Student: The target is a KTSC domain-containing protein from Sphingomonadales, with this sequence: MRAAKLNSSAIARILYDDEARTLSIWFHGSGRYVYFDVPREVFDSLRDAPSAGLYFRDKVKGRYRCISDPDRKRFRPADAA

The starting nanobody is: QVQLQESGGGLVQAGGSLRLSCAASGHTSSVYIYGWFRQAPGKEREFVGAIRVKAGTTSYADSVKDRFTISRDNAKNTVYLEMNNLKPEDTAVYYCAAELNLYDDDDDDGDKFYWGQGTQVTVSS

The two are predicted to dock like this:
């Protein structure tokens, strides 16, 4: 697992699961998105980008299948499905 | 801990169907997302599909869209993968996965996928 809190107006936090190859992104003012089949290099680049928001728009948005989880902002309540 | 047990794999002819099952036990009330992944020999594990536990919304890899369906039995903590119109390129070990945070702390860094042992699906031509 690899995590970063970002100094970005668009993105608050990112998390990468190496085994699953998933990138989780928490956007400011909205919940979490989980992106699938994401290379580790994309996480590294997003973490290190001069503008994480522009990098996301240009290199991540629309390139990877994702699932939206808007209720998973910072902490998720125990699943009661 | 969460435990995942896949079943339903086997040999099937191209064009055929299989249903995989994944029985979940342990800390299942904490699971956010169940997923199906697969790994063919010499390839990286790849995403197949996922279901969001709370809302039931699903997402699928483009290669399986409209052929595979994920569903969940709320009462039995079981996730299914219905695979239709199977092709030889679907041959792989299929893994069930569950995303949760076992430590129940305030740190989102604890969210990770936990895995079953896998079930082999072989599609012959």
């Amino acid at each position: 697992m690899r995590a970063a809190k970002l100094n970005s107006s668009a993105i608050a936090r990112i998390l990468y699961d190496d085994e699953a190859r998933t990138l989780s992104i928490w956007f400011h003012g909205s919940g979490r998105y989980v992106y699938f089949d994401v290379p580790r290099e994309v996480f590294d680049s997003l973490r290190d980008a001069p503008s994480a928001g522009l990098y996301f728009r240009d290199k991540v948005k629309g390139r990877y299948r994702c699932i939206s989880d808007p209720d998973r902002k910072r902490f998720r309540p125990a699943d009661a499905a | 801990q969460v435990q995942l047990q896949e079943s339903g794999g086997g040999l099937v002819q191209a064009g055929g169907s299989l249903r995989l099952s994944c029985a979940a036990s342990g800390h299942t009330s904490s699971v956010y997302i169940y997923g199906w992944f697969r790994q063919a020999p010499g390839k990286e594990r790849e995403f197949v599909g996922a279901i969001r536990v709370k809302a039931g919304t699903t997402s699928y890899a483009d290669s399986v869209k409209d052929r595979f369906t994920i569903s969940r039995d709320n009462a039995k903590n079981t996730v299914y993968l219905e695979m239709n119109n199977l092709k030889p390129e679907d041959t792989a070990v299929y893994y069930c996965a569950a995303e949760l945070n076992l430590y129940d702390d305030d740190d989102d860094d604890g969210d990770k996928f936990y895995w079953g042992q896998g079930t082999q699906v072989t599609v012959s031509s």

Tutor: Nothing here comes from an assay; the structures and all effects on binding are a model's predictions.

Student: Numbering the nanobody sequentially along its chain, what does Asp108 to Gln in CDR3 do?

Tutor: It is predicted to destabilize the complex severely. Asp108 lies against target Trp26 and forms a salt bridge with target Arg72, while the Gln variant has no reliable placement. The lost charge may matter in this particular design, though that need not hold in others. The starting design remains our template.

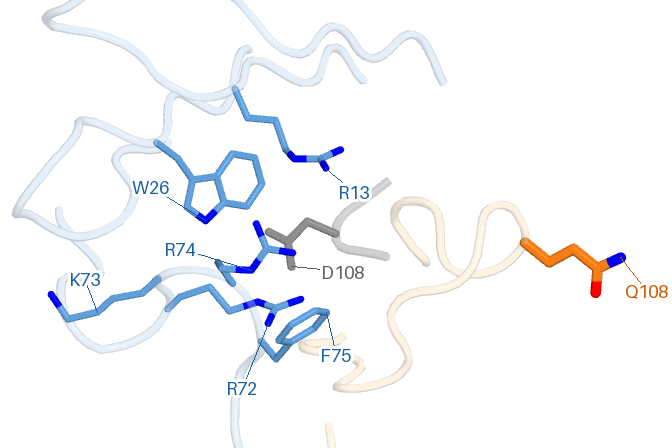
Asp108 to Gln overlaid on the earlier pose near target Arg13, Trp26 and Arg72, with the old side chain gray, the new one orange and target residues blue. Here and below, any dashes link polar atoms that lie close in one sampled model; the text follows the consensus of the predictions, so the two can differ.

Student: What about Asp111 to Phe, also in CDR3?

Tutor: This ranks better and becomes the template. Asp111 forms salt bridges with target Arg32 and Arg72; Phe rests against both and also reaches target Trp26. Arginine offers a long stem and a flat end as well as charge, so covering these surfaces probably outweighs the lost ion pairs.

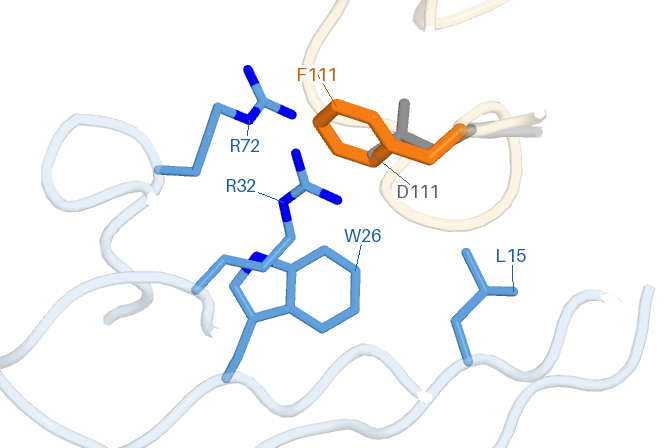
Asp111 to Phe among target Leu15, Trp26, Arg32 and Arg72.

Student: And Phe113 to Lys in the same loop?

Tutor: That ranks far worse, with no dependable pose. Phe113 covers target Ala20 and Thr22 while its backbone hydrogen-bonds to target Asp17. A flexible, charged side chain is probably a poor substitute for the ring there, even with an acid nearby.

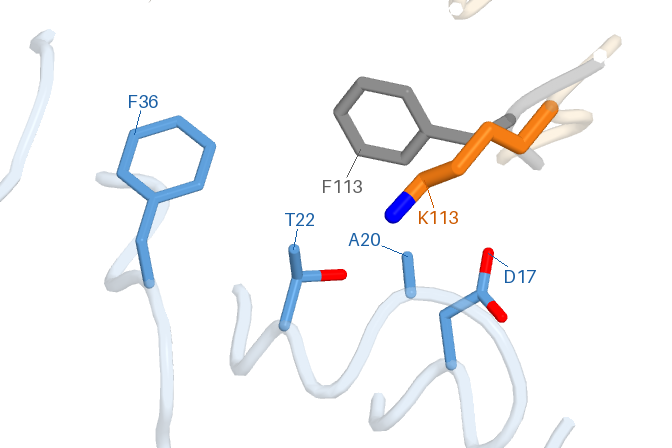
Phe113 to Lys overlaid on the earlier pose, with target Asp17, Ala20, Thr22 and Phe36.

Student: The next step pairs Thr57 to Gly in CDR2 with Asn101 to Glu in CDR3.

Tutor: The ranking is essentially unchanged, so the template stays. Position 57 only grazes target Ile67 either way, and Glu101 gives up Asn's faint contact with target Arg72. Both positions seem peripheral.

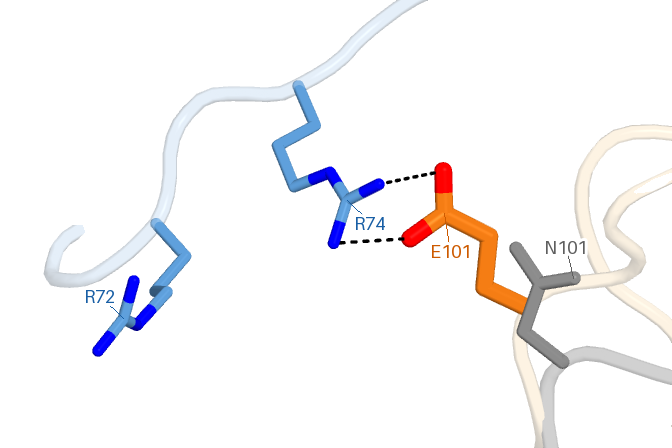
Asn101 to Glu, with target Arg72 and Arg74.

Student: How about Arg52 to Tyr in CDR2 with Glu99 to Gln in CDR3?

Tutor: The pair is predicted to destabilize the complex. Tyr52 keeps contact with target Ile67 and adds Pro70, but the salt bridge to target Asp69 becomes a hydrogen bond. So does the bridge from position 99 to target Arg32. Binder Asp108 also loses salt bridges. Weaker charge pairing could explain it, though neither substitution is isolated.

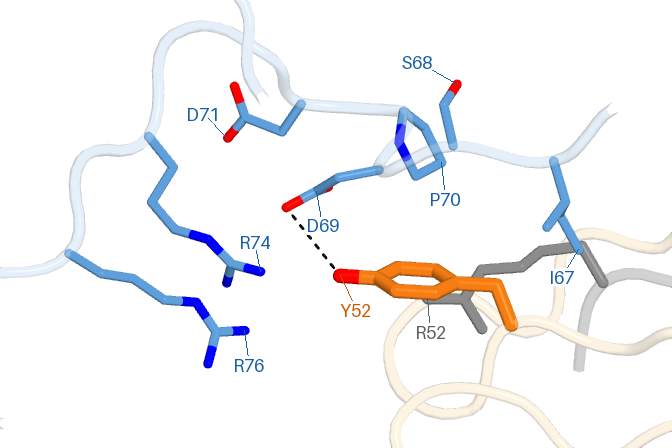
Arg52 to Tyr beside target Ile67, Asp69 and Pro70.

Student: What follows from Asp107 to Tyr, Asp108 to Asn and Phe113 to Tyr?

Tutor: A far worse rank, and no trustworthy pose. Asp107 has no steady partner, but in this template Asp108 pairs with target Arg13, Arg72 and Arg74. Neutralizing it, or adding a hydroxyl to the ring beside target Ala20 and Thr22, could contribute.

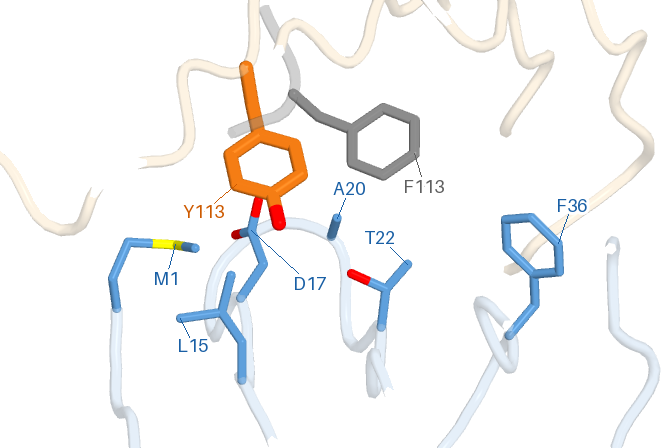
Phe113 to Tyr overlaid on the earlier pose, with target Asp17, Ala20, Thr22 and Phe36.

Student: Now Tyr32 to Val in CDR1, with Glu99 to Phe and Asp108 to Glu?

Tutor: These are predicted to destabilize the complex greatly. The binder shifts, and Val32 meets target Pro70 where Tyr met Arg72. Phe99 loses the bridge to target Arg32 and only brushes the nearby strands. Glu108 finds no lasting partner, so keeping a charge does not guarantee keeping its contacts.

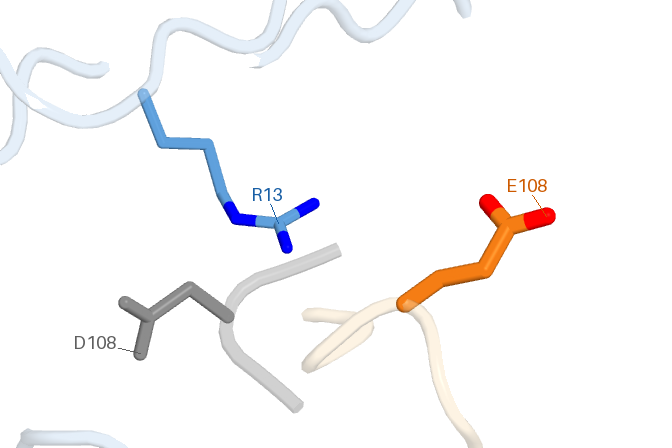
Asp108 to Glu near target Arg13, with the old binder overlaid on the new pose.

Student: And Asp105 to Trp, Asp108 to Tyr and Phe113 to Thr?

Tutor: This CDR3 variant ranks far worse and cannot be placed reliably. In the template, the backbone of Asp105 bonds to target Arg72, and Asp108 sits among target arginines. Thr113 would also cover less of target Ala20 and Thr22 than the ring does, but the blame cannot be apportioned.

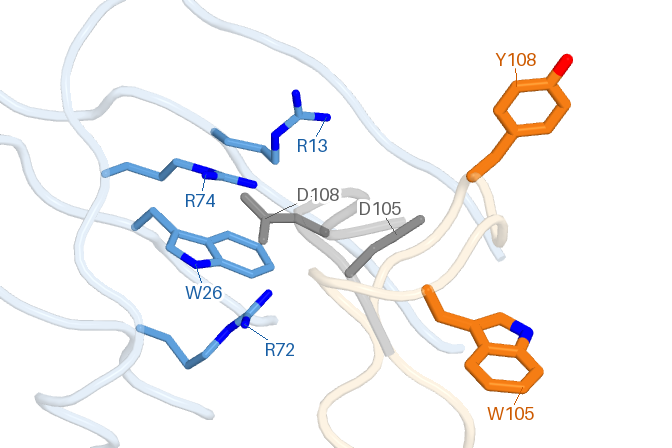
Asp108 to Tyr and Asp105 to Trp overlaid on the earlier pose, with target Arg13, Trp26, Arg72 and Arg74.

Student: What happens with Arg52 to Lys and Asp105 to Glu?

Tutor: Strong destabilization is predicted, although both charges are conserved. Lys52 stays against target Ile67 but swaps the Asp69 bridge for a hydrogen bond to the target's Ser68 backbone. Glu105 loses the backbone bond to target Arg72. These modest changes do not readily explain so large a drop.

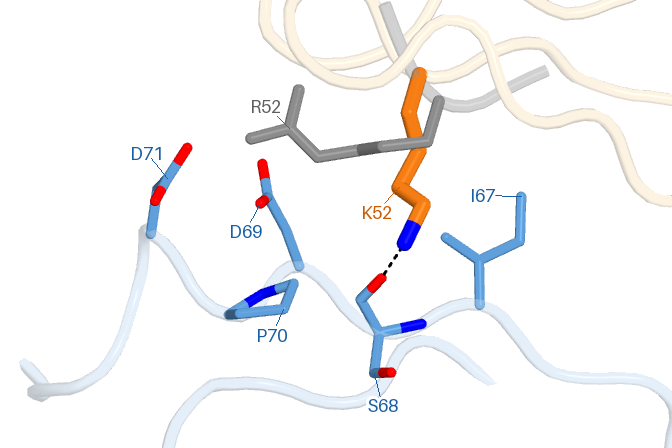
Arg52 to Lys beside target Ile67, Ser68 and Asp69.

Student: Suppose Arg52 to Lys comes with Asp106 to Gln and Asp108 to Arg.

Tutor: Then the rank is about level with the template, which stays. Lys52 again bonds to the target's Ser68 backbone, and Gln106 loses only a marginal contact. Arg108 trades its salt bridges for a backbone hydrogen bond to target Arg13. So Lys52 is not always costly, and an acid at 108 is dispensable in this combination.

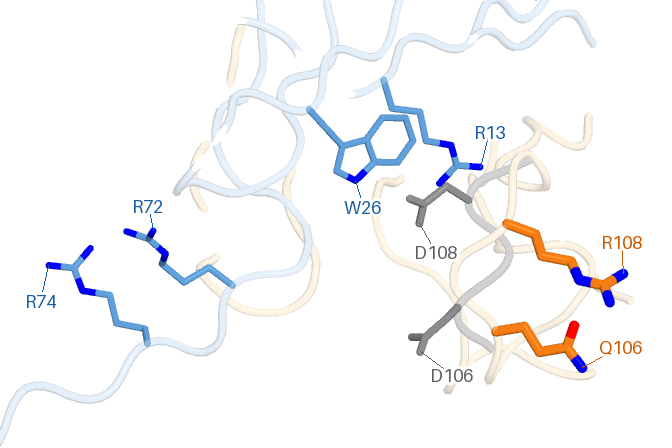
Asp108 to Arg and Asp106 to Gln, with target Arg13, Trp26, Arg72 and Arg74.

Student: What does Phe111 to Leu do alone?

Tutor: It leaves the predicted stability much the same, and Phe is retained. Leu keeps contact with target Trp26 and Arg72 while losing Arg32. This suggests that nonpolar bulk matters more here than aromaticity.

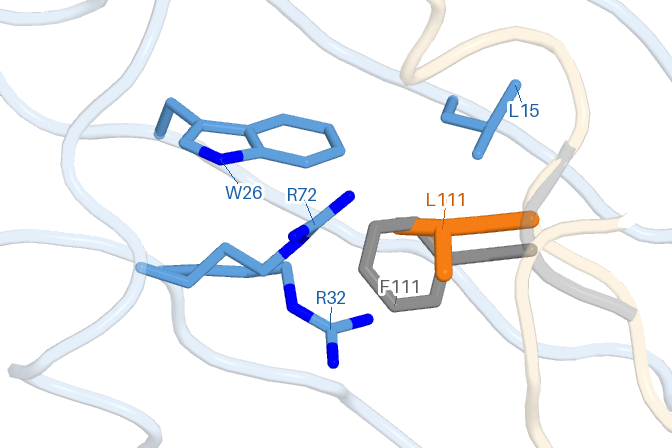
Phe111 to Leu among target Leu15, Trp26, Arg32 and Arg72.

Student: And Phe111 to Leu together with Asp108 to Tyr?

Tutor: They rank alongside the template without replacing it. Leu111 lies against target Leu15 and Trp26. Tyr108 forms no salt bridges but still leans on target Arg13 and Trp26, which may compensate. Tyr108 alone therefore seems an unlikely cause of the earlier drop with Trp105 and Thr113.

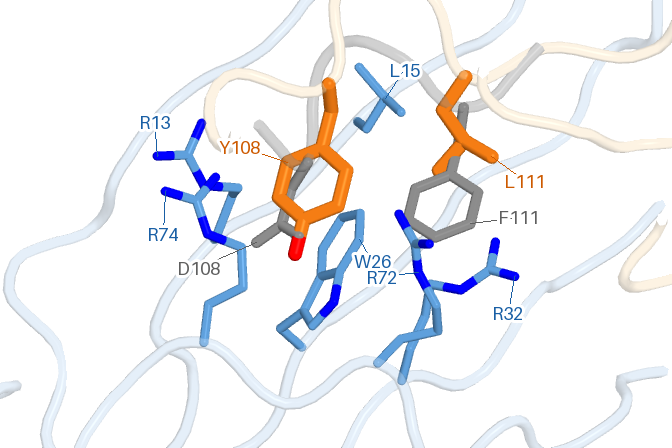
Asp108 to Tyr and Phe111 to Leu, with target Arg13, Leu15, Trp26 and Arg32.

Student: How do Tyr32 to Glu, Asp106 to Thr and Lys112 to His fare?

Tutor: They rank far worse, and the model settles on no convincing pose. Asp106 and Lys112 only skim the target, whereas Tyr32 rests on target Arg72. Losing that ring, or placing an acid near target Asp69, might contribute, but the contacts leave the cause open.

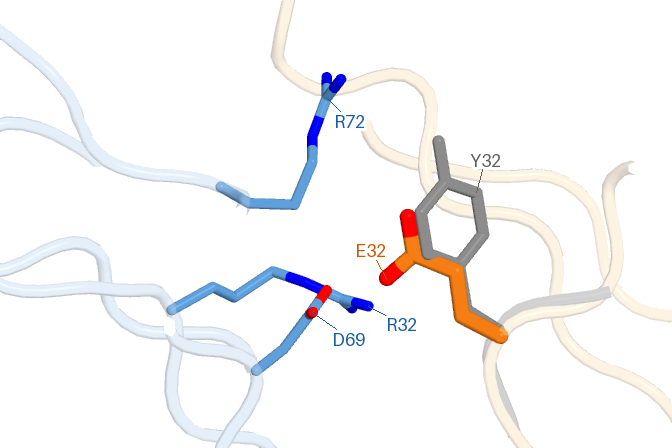
Tyr32 to Glu overlaid on the earlier pose, with target Arg32, Asp69 and Arg72.

Student: Next are Ala50 to Ile and Lys54 to His in CDR2, with Phe111 to Asp.

Tutor: The prediction is a severely destabilized complex, without a credible pose. Ile50 may crowd target Phe36, which Ala touches, and His54 would probably weaken the pairing with target Asp71. Asp111 also undoes the earlier gain at target Trp26.

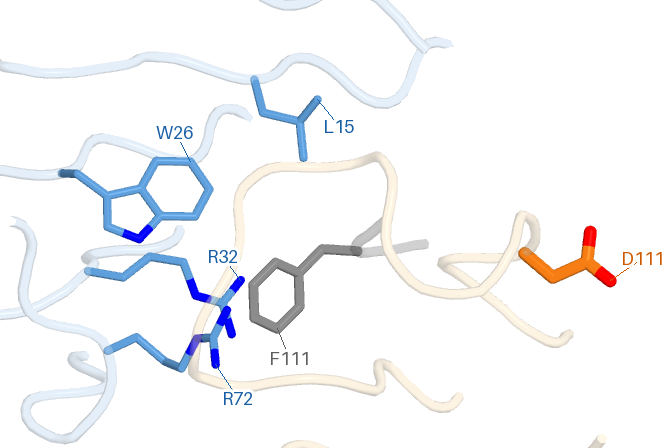
Phe111 to Asp overlaid on the earlier pose, with target Leu15, Trp26, Arg32 and Arg72.

Student: What about Ile33 to Leu in CDR1, with Thr58 to Val and Ser59 to Tyr in CDR2?

Tutor: That step ranks worse. Leu33 keeps target Ile67 but loses Val34, and Val58 has no steady contact. Tyr59 meets target Ile67 but gives up Ser's hydrogen bond to the target's Cys66 backbone. Binder Ala50 also leaves target Phe36, so the fit along these strands seems to loosen.

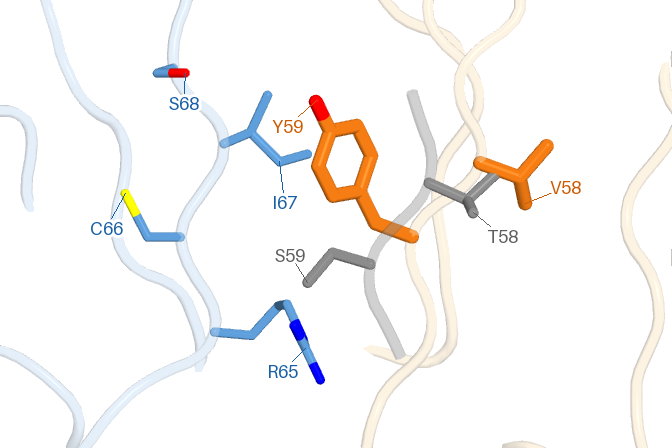
Ser59 to Tyr and Thr58 to Val beside target Arg65, Cys66 and Ile67.

Student: And Arg52 to Leu with Phe113 to Trp?

Tutor: Together they are predicted to stabilize the complex, giving a new template. Leu52 lies against target Ile67 and Asp69 without the salt bridge. Trp113 keeps the earlier contacts, extends over target Asp17 and Phe36, and hydrogen-bonds to target Thr22. A larger ring with an NH donor plausibly suits this partly polar patch, though the credit belongs to the pair.

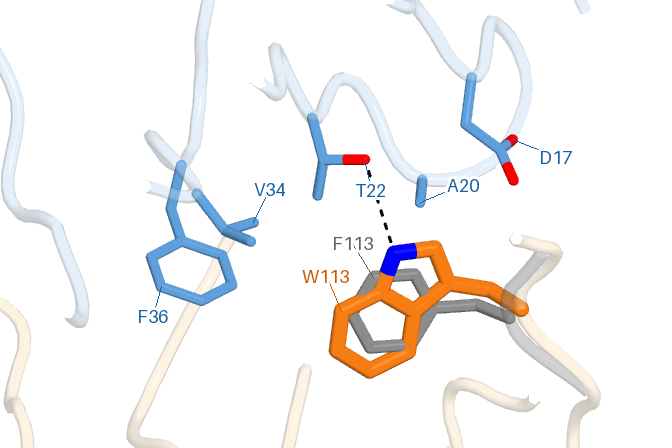
Phe113 to Trp among target Asp17, Ala20, Thr22 and Phe36.

Student: From there, what of Ile51 to Leu, Leu52 to Phe and Asn101 to Tyr?

Tutor: They rank far worse. Position 51 still only grazes target Ile67, while Phe52 adds target Pro70 and Tyr101 reaches target Pro77. However, binder Trp113 loses its backbone bond to target Asp17. The new rings may pull the binder out of register, so added contact need not help.

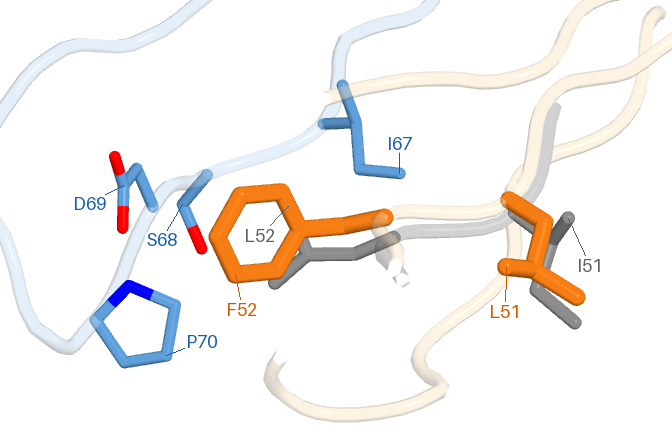
Leu52 to Phe and Ile51 to Leu beside target Ile67, Asp69 and Pro70.

Student: And Ile51 to Leu with Ala55 to Leu in CDR2 and Gly110 to Met in CDR3?

Tutor: This combination ranks better and is carried forward as the template. Leu51 remains marginal, but positions 55 and 110, previously without steady partners, now engage. Leu55 meets target Pro70, and Met110 meets target Met1 and Leu15. Binder Phe111 also reaches that Leu15. Covering more nonpolar surface is the likely benefit, although no substitution is isolated.

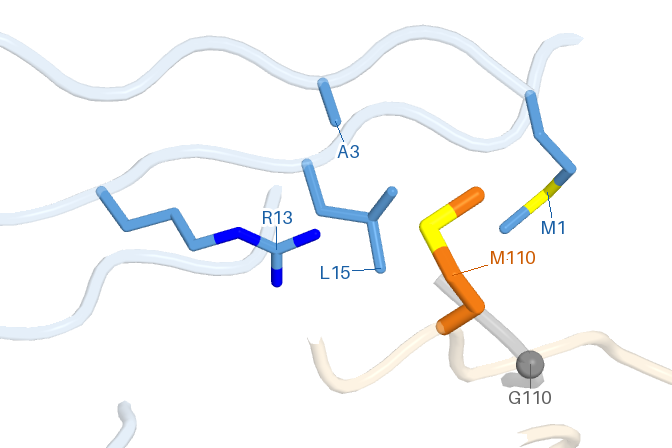
Gly110 to Met near target Met1, Ala3, Arg13 and Leu15.

Student: What does Asp107 to Glu do?

Tutor: The rank hardly moves, and Asp stays. It now forms a salt bridge with target Lys73, whereas Glu merely brushes target Arg74. That bridge apparently contributes little.

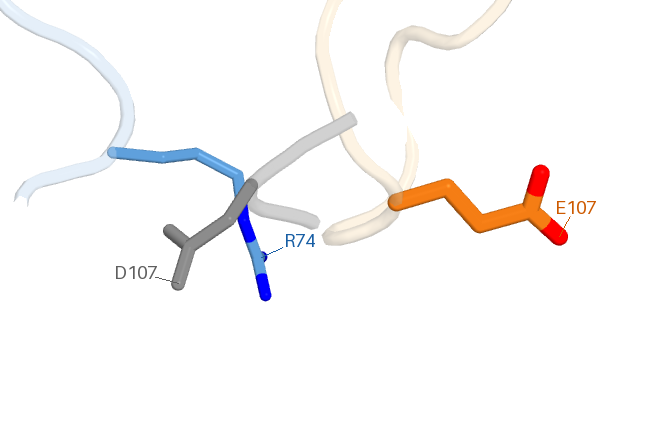
Asp107 to Glu near target Arg74, with the old binder overlaid on the new pose.

Student: Which design is best overall?

Tutor: The one carrying Leu51, Leu52, Leu55, Met110, Phe111 and Trp113. It ranks far better than the start and has a confidently predicted interface. Its sequence is: QVQLQESGGGLVQAGGSLRLSCAASGHTSSVYIYGWFRQAPGKEREFVGALLVKLGTTSYADSVKDRFTISRDNAKNTVYLEMNNLKPEDTAVYYCAAELNLYDDDDDDMFKWYWGQGTQVTVSS

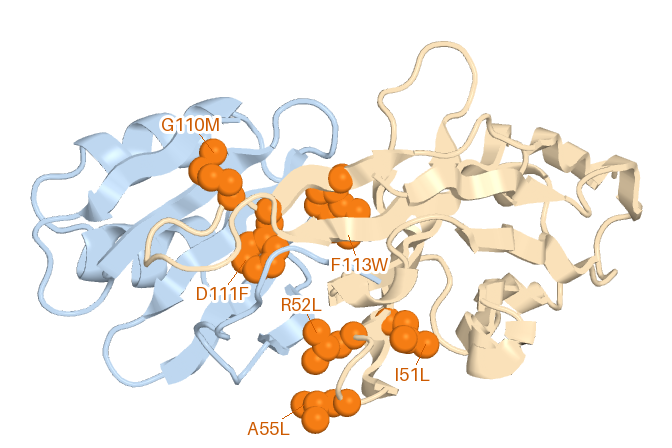
The whole final complex, with the target pale blue, the binder pale orange and side chains that differ from the start as orange spheres.

Student: So what does this target want from a binder?

Tutor: The predictions favor nonpolar coverage supported by well-placed polar contacts. In CDR3, that means Phe or Leu at 111 against target Trp26, and a large aromatic at 113 over target Ala20 and Thr22, with its backbone bonded to target Asp17. Trp113 with Leu52, beside target Ile67, is a favored pair. Met110 and Leu55, introduced together, extend the coverage to target Leu15 and Pro70.

The binder's framework also contributes throughout, though it is never varied: Phe37 and Phe47 meet target Phe36, Glu44 pairs with target Arg21, and Trp115 contacts target Glu19 and Ala20. Binder Ile33, Ala50, Lys54, Ser59 and Glu99 look worth keeping, though the evidence comes only from combined substitutions.

The predictions disfavor Lys at 113, Asp at 111 and, less certainly, aromatic rings at 52. Position 108 depends on context: Gln ranks far worse in the starting design, yet Arg and Tyr are tolerated in combinations once 111 is nonpolar. Despite the target's many arginines, a salt bridge is not always the favored way to meet them.